Side-chain edits in a minibinder against an oomycete methyltransferase domain-containing protein

The starting design is a 72-residue minibinder that lays its first strand alongside a strand of its target, a methyltransferase domain-containing protein from Oomycota. Its helices rest on neighbouring loops and on an arginine-rich helix near the target's N-terminus. All structures and changes in binding described here are predictions, not measurements.

Target sequence: MATSRSRVRQLVLEAARARAHAALTLQGEQGNSELFAPFSPSPVAVIDAVWRKLEEKQVQLTPGDLLVDLGCGDGRWLVSGVQRFGCNAFGVELDENLVKRARDQVTQQNLQLQIRVDQGDVMLADISDAKLVIVYAFAESLAGIAERLQMQLKGDASVLSIGKWVGSWRRAFKI

Starting binder sequence: NNKPRIFVFIDGKLFEYRLGAKEIREQIKEELKKSFTEEEILEMAFKYAEKEELTKDEFEQFEMLLEILESQ

Backbone model:
Amino acid sequence: MATSRSRVRQLVLEAARARAHAALTLQGEQGNSELFAPFSPSPVAVIDAVWRKLEEKQVQLTPGDLLVDLGCGDGRWLVSGVQRFGCNAFGVELDENLVKRARDQVTQQNLQLQIRVDQGDVMLADISDAKLVIVYAFAESLAGIAERLQMQLKGDASVLSIGKWVGSWRRAFKI
Amino acid sequence: NNKPRIFVFIDGKLFEYRLGAKEIREQIKEELKKSFTEEEILEMAFKYAEKEELTKDEFEQFEMLLEILESQ
């Protein structure tokens, strides 16, 4: 039998769920933004922390390796990875404006010989030569993508899923 | 049996998906329970409820947080 406090918590959670359902429905009524969700760039400090944590897991890239970012936005993961590891990189992004920004950033950093950015559907990208693939899929989407990626990739490759949770960056700064 | 490794980064934590255990979604919930207190998960869930609009990914994140809270 639930306590009075437990019952109040349950009612609050039910109300929050109803509110979230309404917020999701409103998003769908505004059109299909799922193909290029609002740009939410990872802070540079988070990117640097991720590289360090991957190295702790013995995941590193070398100059002969290929980094792929599926949904690369303005290309910051690609630029950061190439600058840190000296590898090559390939980014795919659906949003035409983000592709232009990514290509401009690559040129500004003089990395156009190492980094290619294509506009297109991430699900159609050829990743067979990648040593590390970055995706932004979550939960059920990640499971389906992960299975396909594991079938396409060589056994020494890795997949990194970046979760962009509301308020998620606080731990990266506290390390 | 050399397969690609899968890593998930959530809120400052990097963990490796363990093949053959549970579906990725259930493993994420398990790691969230290990990484955050119930009070922190509740606070995270309310930040989603405060938003006027949620993307599909944000809604799935919110649902996972609620499932954790409701299972306790």
């Amino acid at each position: 039998m639930a306590t009075s406090r437990s019952r109040v918590r349950q009612l609050v959670l039910e109300a929050a769920r109803a509110r979230a359902h309404a917020a999701l429905t409103l998003q769908g009524e505004q059109g299909n933004s799922e193909l290029f969700a609002p740009f939410s760039p990872s802070p540079v400090a988070v990117i640097d922390a991720v590289w360090r944590k991957l190295e702790e897991k013995q995941v590193q890239l070398t100059p002969g390796d290929l980094l792929v970012d599926l949904g690369c936005g303005d290309g910051r993961w690609l630029v950061s990875g190439v600058q840190r590891f000296g590898c090559n990189a390939f980014g795919v992004e659906l949003d035409e404006n983000l592709v232009k920004r990514a290509r401009d950033q690559v040129t500004q950093q003089n990395l156009q010989l190492q980094i290619r950015v294509d506009q297109g559907d991430v699900m159609l990208a050829d990743i067979s030569d990648a040593k590390l693939v970055i995706v932004y899929a979550f939960a059920e989407s990640l499971a389906g993508i992960a299975e396909r990626l594991q079938m396409q990739l060589k056994g020494d490759a890795s997949v990194l899923s970046i979760g962009k949770w509301v308020g998620s960056w606080r731990r990266a700064f506290k390390i | 049996n050399n397969k690609p490794r899968i890593f998930v980064f959530i809120d400052g934590k990097l963990f490796e998906y363990r093949l053959g255990a549970k579906e990725i979604r259930e493993q994420i919930k398990e790691e969230l329970k290990k990484s955050f207190t119930e009070e922190e998960i509740l606070e995270m869930a309310f930040k989603y409820a405060e938003k006027e609009e949620l993307t599909k990914d944000e809604f799935e994140q919110f649902e996972m947080l609620l499932e954790i809270l409701e299972s306790q």

Binder Arg5, Phe7 and Phe9 make backbone hydrogen bonds along the target stretch from Ala157 to Gly163. The binder's helices cover target Phe138, Trp165 and Val166, and its acidic residues pair with target Arg9, Arg17 and Arg171. Each candidate is compared with the parent, the best design so far, and its edits are carried forward only if it takes the parent's place.

1. The candidate has aspartate in place of Glu58, a residue of the binder's third helix that only grazes target Val166. Predicted binding is essentially unchanged. Aspartate keeps both the charge and the marginal contact, so the extra length of glutamate seems to matter little.

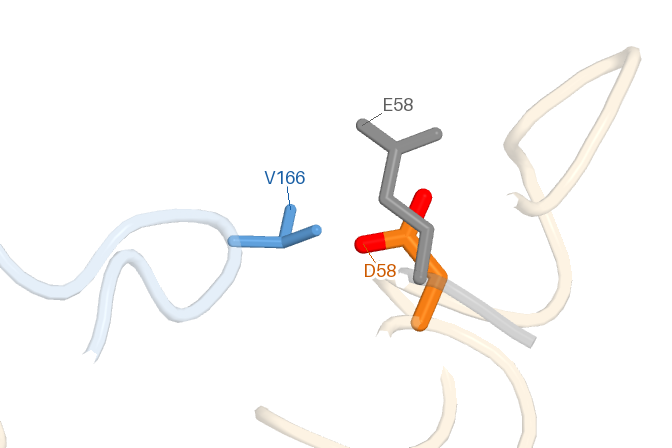
Aspartate in place of binder Glu58 beside target Val166, with the old side chain gray, the new one orange and target residues blue, as in the other close-ups. Only one of the repeated predictions is pictured each time, with dashes for its possible hydrogen bonds; a bond that most other predictions lack is treated as absent in the text.

2. Isoleucine is put in place of Leu14, which lies on the binder's second strand against target Lys53 and Leu54. The edit is predicted to be tolerated, without gain. Isoleucine retains these contacts and also reaches target Lys57, suggesting that either aliphatic isomer can cover this helix.

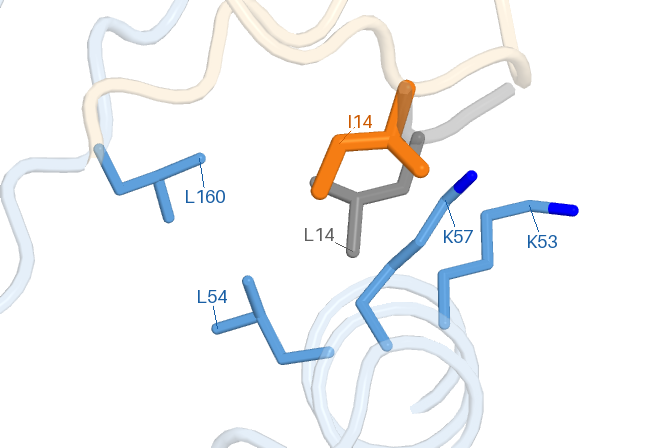
Isoleucine in place of binder Leu14, with target Lys53, Leu54, Lys57 and Leu160.

3. Valine stands in place of Ile10, a first-strand residue resting on target Trp165. This is predicted to weaken binding, and the parent stays. Valine finds no lasting contact, the binder shifts, and its Lys47 and Tyr48 lose hold of target Val166. Being one carbon shorter probably leaves valine unable to reach the tryptophan ring.

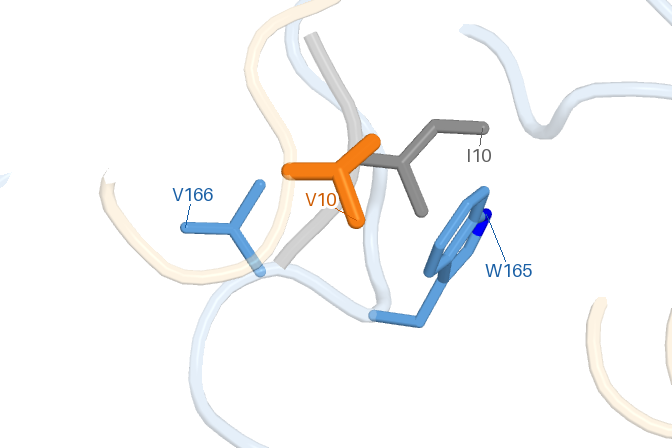
Valine in place of binder Ile10, with target Trp165 and Val166.

4. This candidate combines tyrosine in place of Asp11 with glycine in place of Glu23. Asp11, in the loop after the first strand, touches target Ser168 and forms a salt bridge with target Arg171; Glu23, in the first helix, has no consistent contact. The candidate outperforms in silico and becomes the parent. Tyr11 lies against target Trp165, binder Ile10 gains target Phe138 and Gly163, and Gly23 makes no steady contact. Aromatic packing may more than repay the lost salt bridge, but neither edit is tested alone, so the gain belongs to the pair.

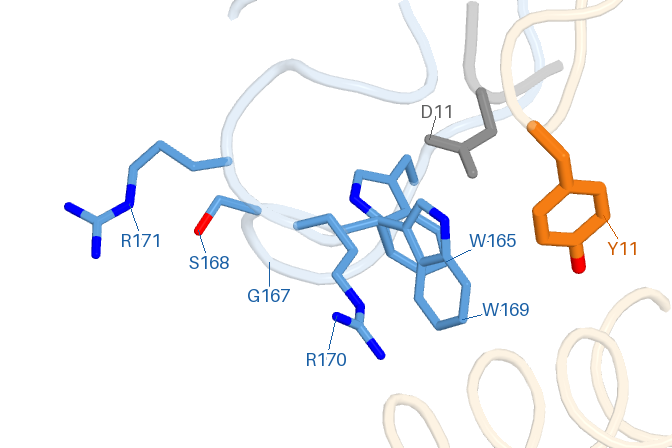
Tyrosine in place of binder Asp11, with target Trp165, Ser168, Arg171 and neighbouring residues.

5. Serine is introduced in place of Lys56, which contacts target Glu34 from the binder's third helix. The candidate is level with the parent by the score. Serine has no stable partner and the binder settles differently, so the lysine's contact appears dispensable.

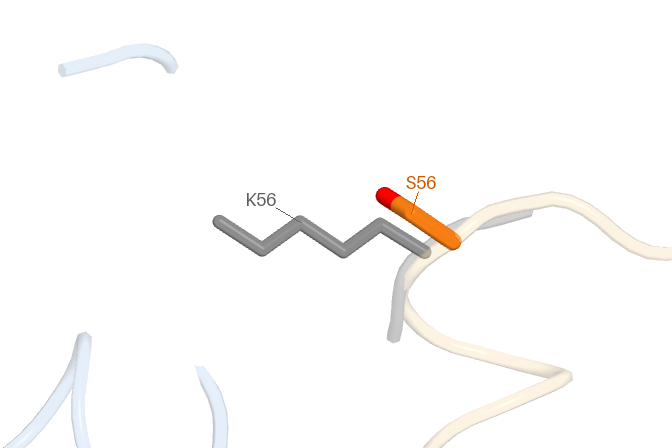
Serine in place of binder Lys56, with the old binder laid onto the new pose and no target residue near enough to draw.

6. The edits are leucine in place of Glu38 and aspartate in place of Glu50, both in the binder's second helix. Glu38 forms salt bridges with target Arg5 and Arg9, while Glu50 hydrogen-bonds through its backbone to target Arg19. Together the edits leave predicted binding about the same. Leu38 merely brushes Arg9, and Asp50 preserves the hydrogen bond, as suits an interaction made by the main chain. The salt bridges may be worth little, although opposing effects could cancel.

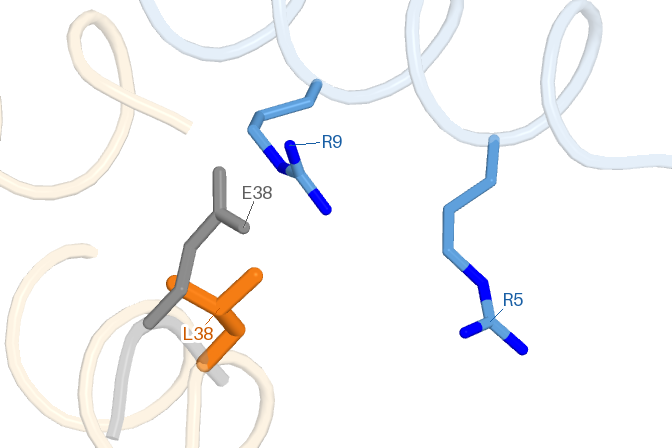
Leucine in place of binder Glu38, with target Arg5 and Arg9.

7. Leucine goes in place of Arg25, a first-helix residue lying against target Ala139. In silico, the candidate performs much like the parent. Leucine hardly reaches the alanine and the pose moves, which suggests that little depends on this contact.

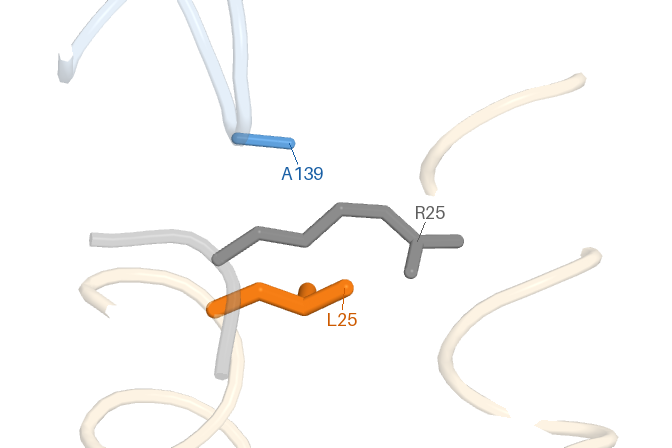
Leucine in place of binder Arg25, with target Ala139.

8. The candidate carries glutamine in place of Glu60, which rests on target Phe138 from the third helix. The edit is predicted to be neutral. Glutamine, of nearly the same shape, keeps this contact. Removing a negative charge near target Glu140 might have relieved repulsion, but no net benefit appears.

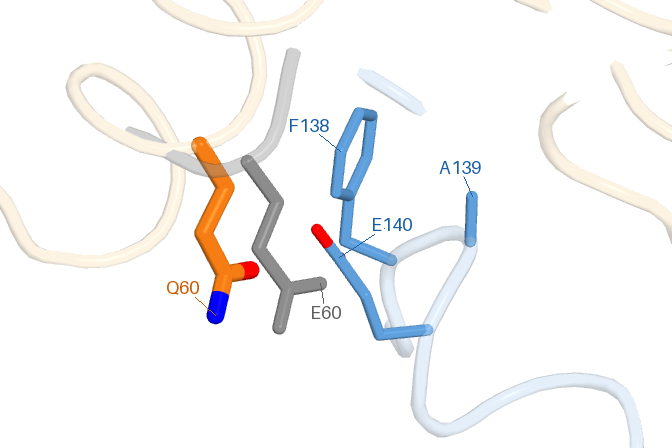
Glutamine in place of binder Glu60, with target Phe138, Ala139 and Glu140.

9. Leucine is placed in the third helix in place of Phe62, which contacts target Ala16. Binding is predicted to be neither tighter nor weaker. Leucine covers the same alanine, so this small nonpolar surface apparently needs no aromatic ring.

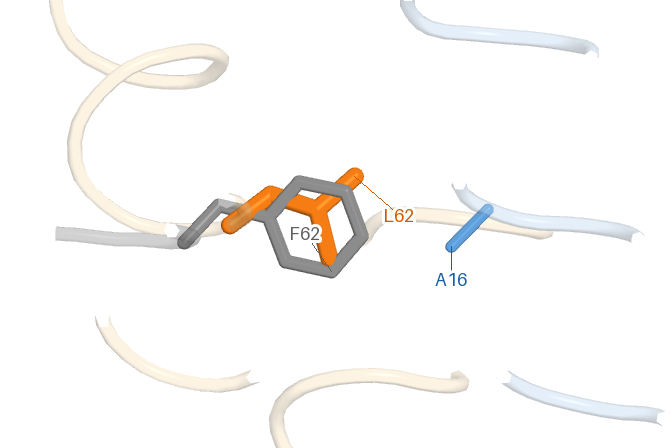
Leucine in place of binder Phe62, with target Ala16.

10. Phenylalanine is tried in place of Glu38, the second-helix partner of target Arg5 and Arg9. The candidate ties with the parent in silico. The new ring makes no persistent contact, but the binder shifts and its Phe46 gains target Ala15, Ala16 and Arg19. As in candidate 6, the Glu38 salt bridges seem expendable, perhaps because other contacts along this helix compensate.

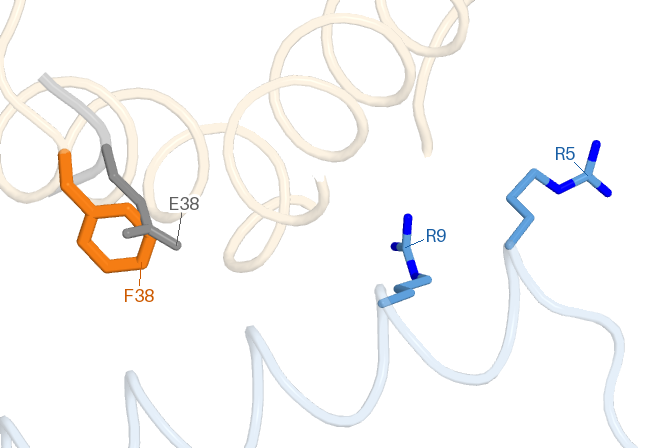
Phenylalanine in place of binder Glu38, with target Arg5 and Arg9.

11. Methionine is put in place of Phe7, in the middle of the first strand. Phe7 contacts target Leu54, Lys57, Val59 and Ser158, and its backbone pairs with target Val159 and Ser161. The candidate is predicted to bind more tightly and becomes the parent. Methionine keeps the strand pairing and lies against target Leu54, Lys57 and Leu160. The pose adjusts, with binder Ile6 gaining target Ala146 and binder Leu14 gaining target Lys57. A flexible nonpolar chain may fit between the target's helix and strand better than a rigid ring.

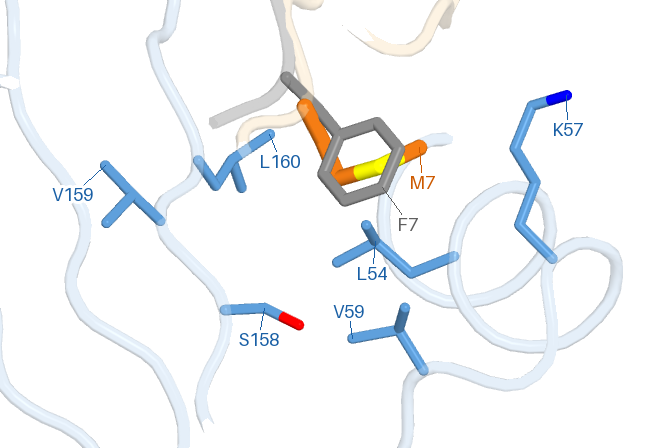
Methionine in place of binder Phe7, with target Leu54, Lys57, Val59 and Ser158 to Leu160.

12. Asparagine stands in place of binder Arg5, a first-strand residue whose side chain hydrogen-bonds to the backbone of target Lys57 and whose main chain pairs with target Ala157 and Val159. The candidate is inferior by the score and is dropped. The main-chain pairing survives, but the bond to Lys57 does not. Asparagine is probably too short to reach the end of that target helix, and it is also a poorer strand former.

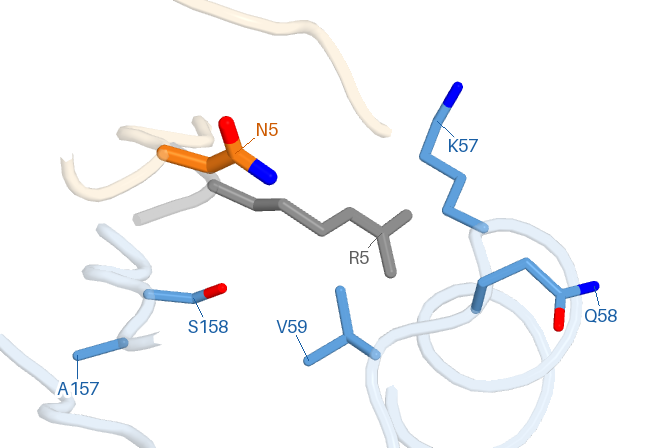
Asparagine in place of binder Arg5, with target Lys57, Gln58, Val59, Ala157 and Ser158.

13. This candidate has glutamate in place of Gln27 and methionine in place of Glu63. Gln27, in the first helix, has no regular contact with the target; Glu63, in the third, now forms salt bridges with target Arg5 and Arg9. The pair is predicted to weaken binding greatly and is discarded. Glu27 finds no partner, and Met63 only skims target Ala16. The binder moves, losing contacts from its Glu43 to target Arg19 and from its Tyr48 to target Trp165. Loss of the Glu63 salt bridges is a plausible cause, but this candidate cannot separate the edits.

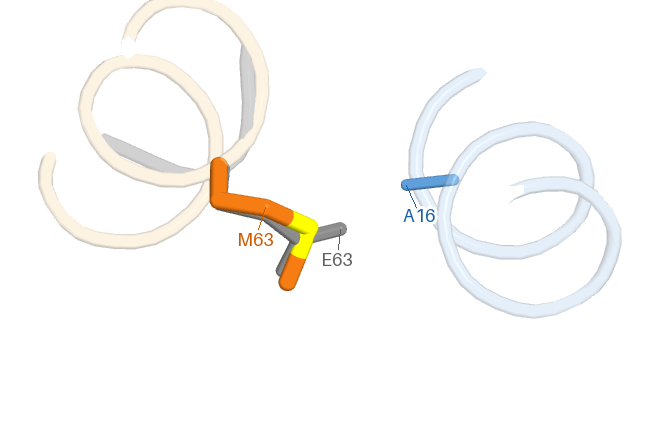
Methionine in place of binder Glu63, with target Ala16 and the old binder laid onto the new pose.

14. Methionine in place of Glu63 is examined alone, at the position that pairs with target Arg5 and Arg9. It underperforms in silico, though less severely than the double edit, and the parent stands. Methionine makes no dependable contact, and the salt bridge from binder Glu43 to target Arg19 is again lost. A neutral side chain presumably cannot stand in for a carboxylate facing these arginines.

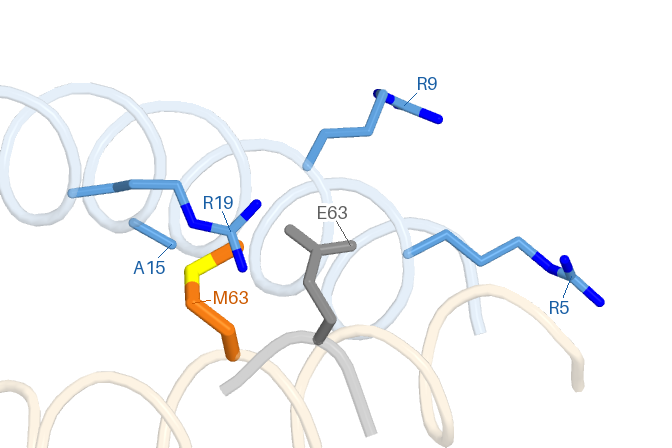
Methionine in place of binder Glu63, with target Arg5, Arg9, Ala15 and Arg19.

15. Proline is introduced in place of Glu63, the same partner of target Arg5 and Arg9. The candidate is predicted to bind more weakly and is not kept. Proline meets target Ala20 in a shifted pose. It may strain the helix, but the feature it shares with methionine, the absence of negative charge, is the simpler explanation for both results.

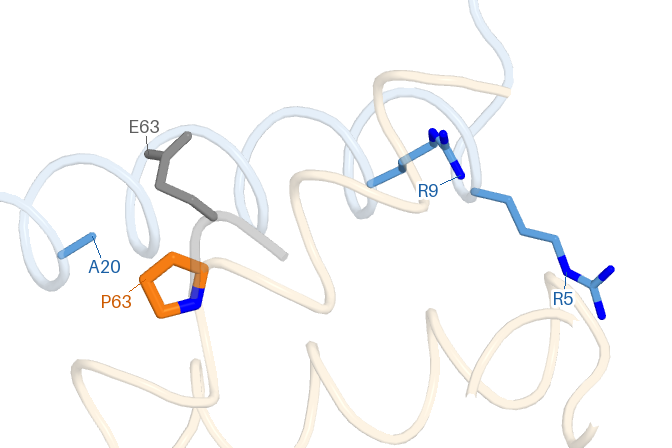
Proline in place of binder Glu63, with target Arg5, Arg9 and Ala20.

16. The edit is asparagine in place of Leu66, which lies against target Arg9 from the third helix. It is predicted to be tolerated but brings no advantage. Asparagine contacts target Arg17 instead, while binder Phe46 picks up target Arg9 and Leu13. This rearrangement may make up for the lost leucine.

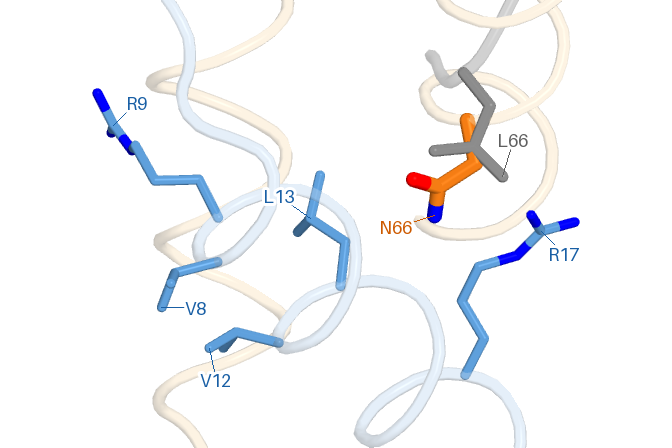
Asparagine in place of binder Leu66, with target Val8, Arg9, Val12, Leu13 and Arg17.

17. Glutamate in place of Gln27 is examined alone, at a first-helix position with no steady target contact. The edit is predicted to strengthen binding, and the candidate becomes the parent. Glu27 has no steady contact either, while elsewhere binder Ile6 gains target Leu142 and binder Met7 trades target Lys57 and Leu160 for Val59. The contacts do not explain the gain. The loss in candidate 13 now points to Met63, although the size of that loss suggests the edits do not simply add.

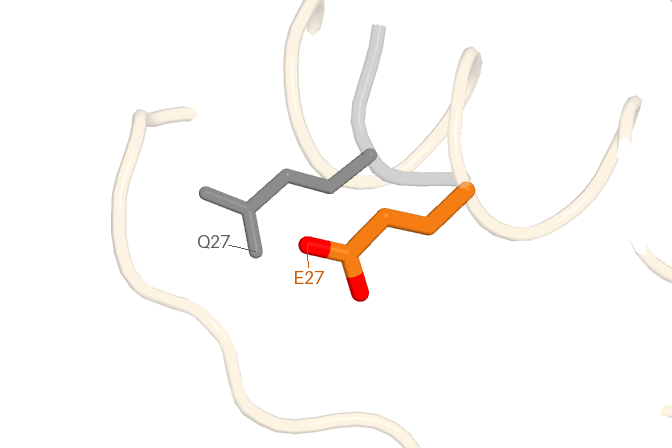
Glutamate in place of binder Gln27, with no target residue near enough to draw.

The best design overall is candidate 17, which carries Met7, Tyr11, Gly23 and Glu27. It is far superior to the starting design by the score, and its interface is predicted with confidence.

Final binder sequence: NNKPRIMVFIYGKLFEYRLGAKGIREEIKEELKKSFTEEEILEMAFKYAEKEELTKDEFEQFEMLLEILESQ

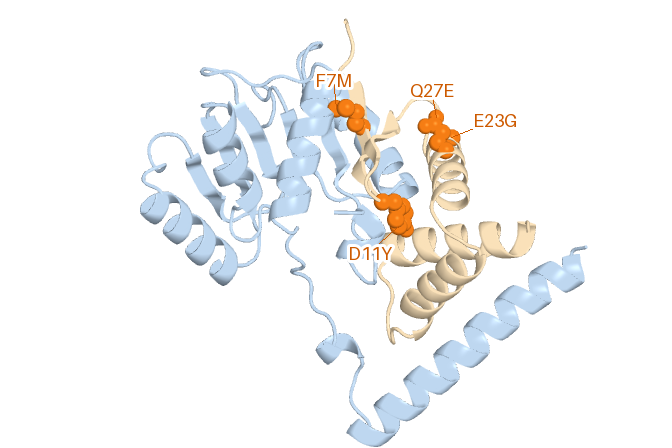
The whole final complex, with the target pale blue, the binder pale orange and the side chains that differ from the start as orange spheres.

Against this target, the predictions favor a binder strand paired with target Ala157 to Gly163 and lined with well-fitted side chains. Binder position 5 suits arginine, which reaches the backbone of target Lys57. Position 7 prefers methionine to phenylalanine beside target Leu54 and Val59, and position 10 prefers isoleucine to valine near target Phe138 and Trp165. Tyrosine at position 11 also covers that tryptophan, though it is favored only in combination with Gly23. On the helical side, the predictions favor glutamate at binder position 63, facing target Arg9, and at position 27, for reasons that remain unclear. Binder positions 14, 25, 38, 56, 58, 60, 62 and 66 accept the replacements tried, so not every modelled contact or salt bridge is needed. The edits predicted to be damaging, and best avoided, are those that shorten binder Arg5 or Ile10 or put an uncharged residue in place of Glu63.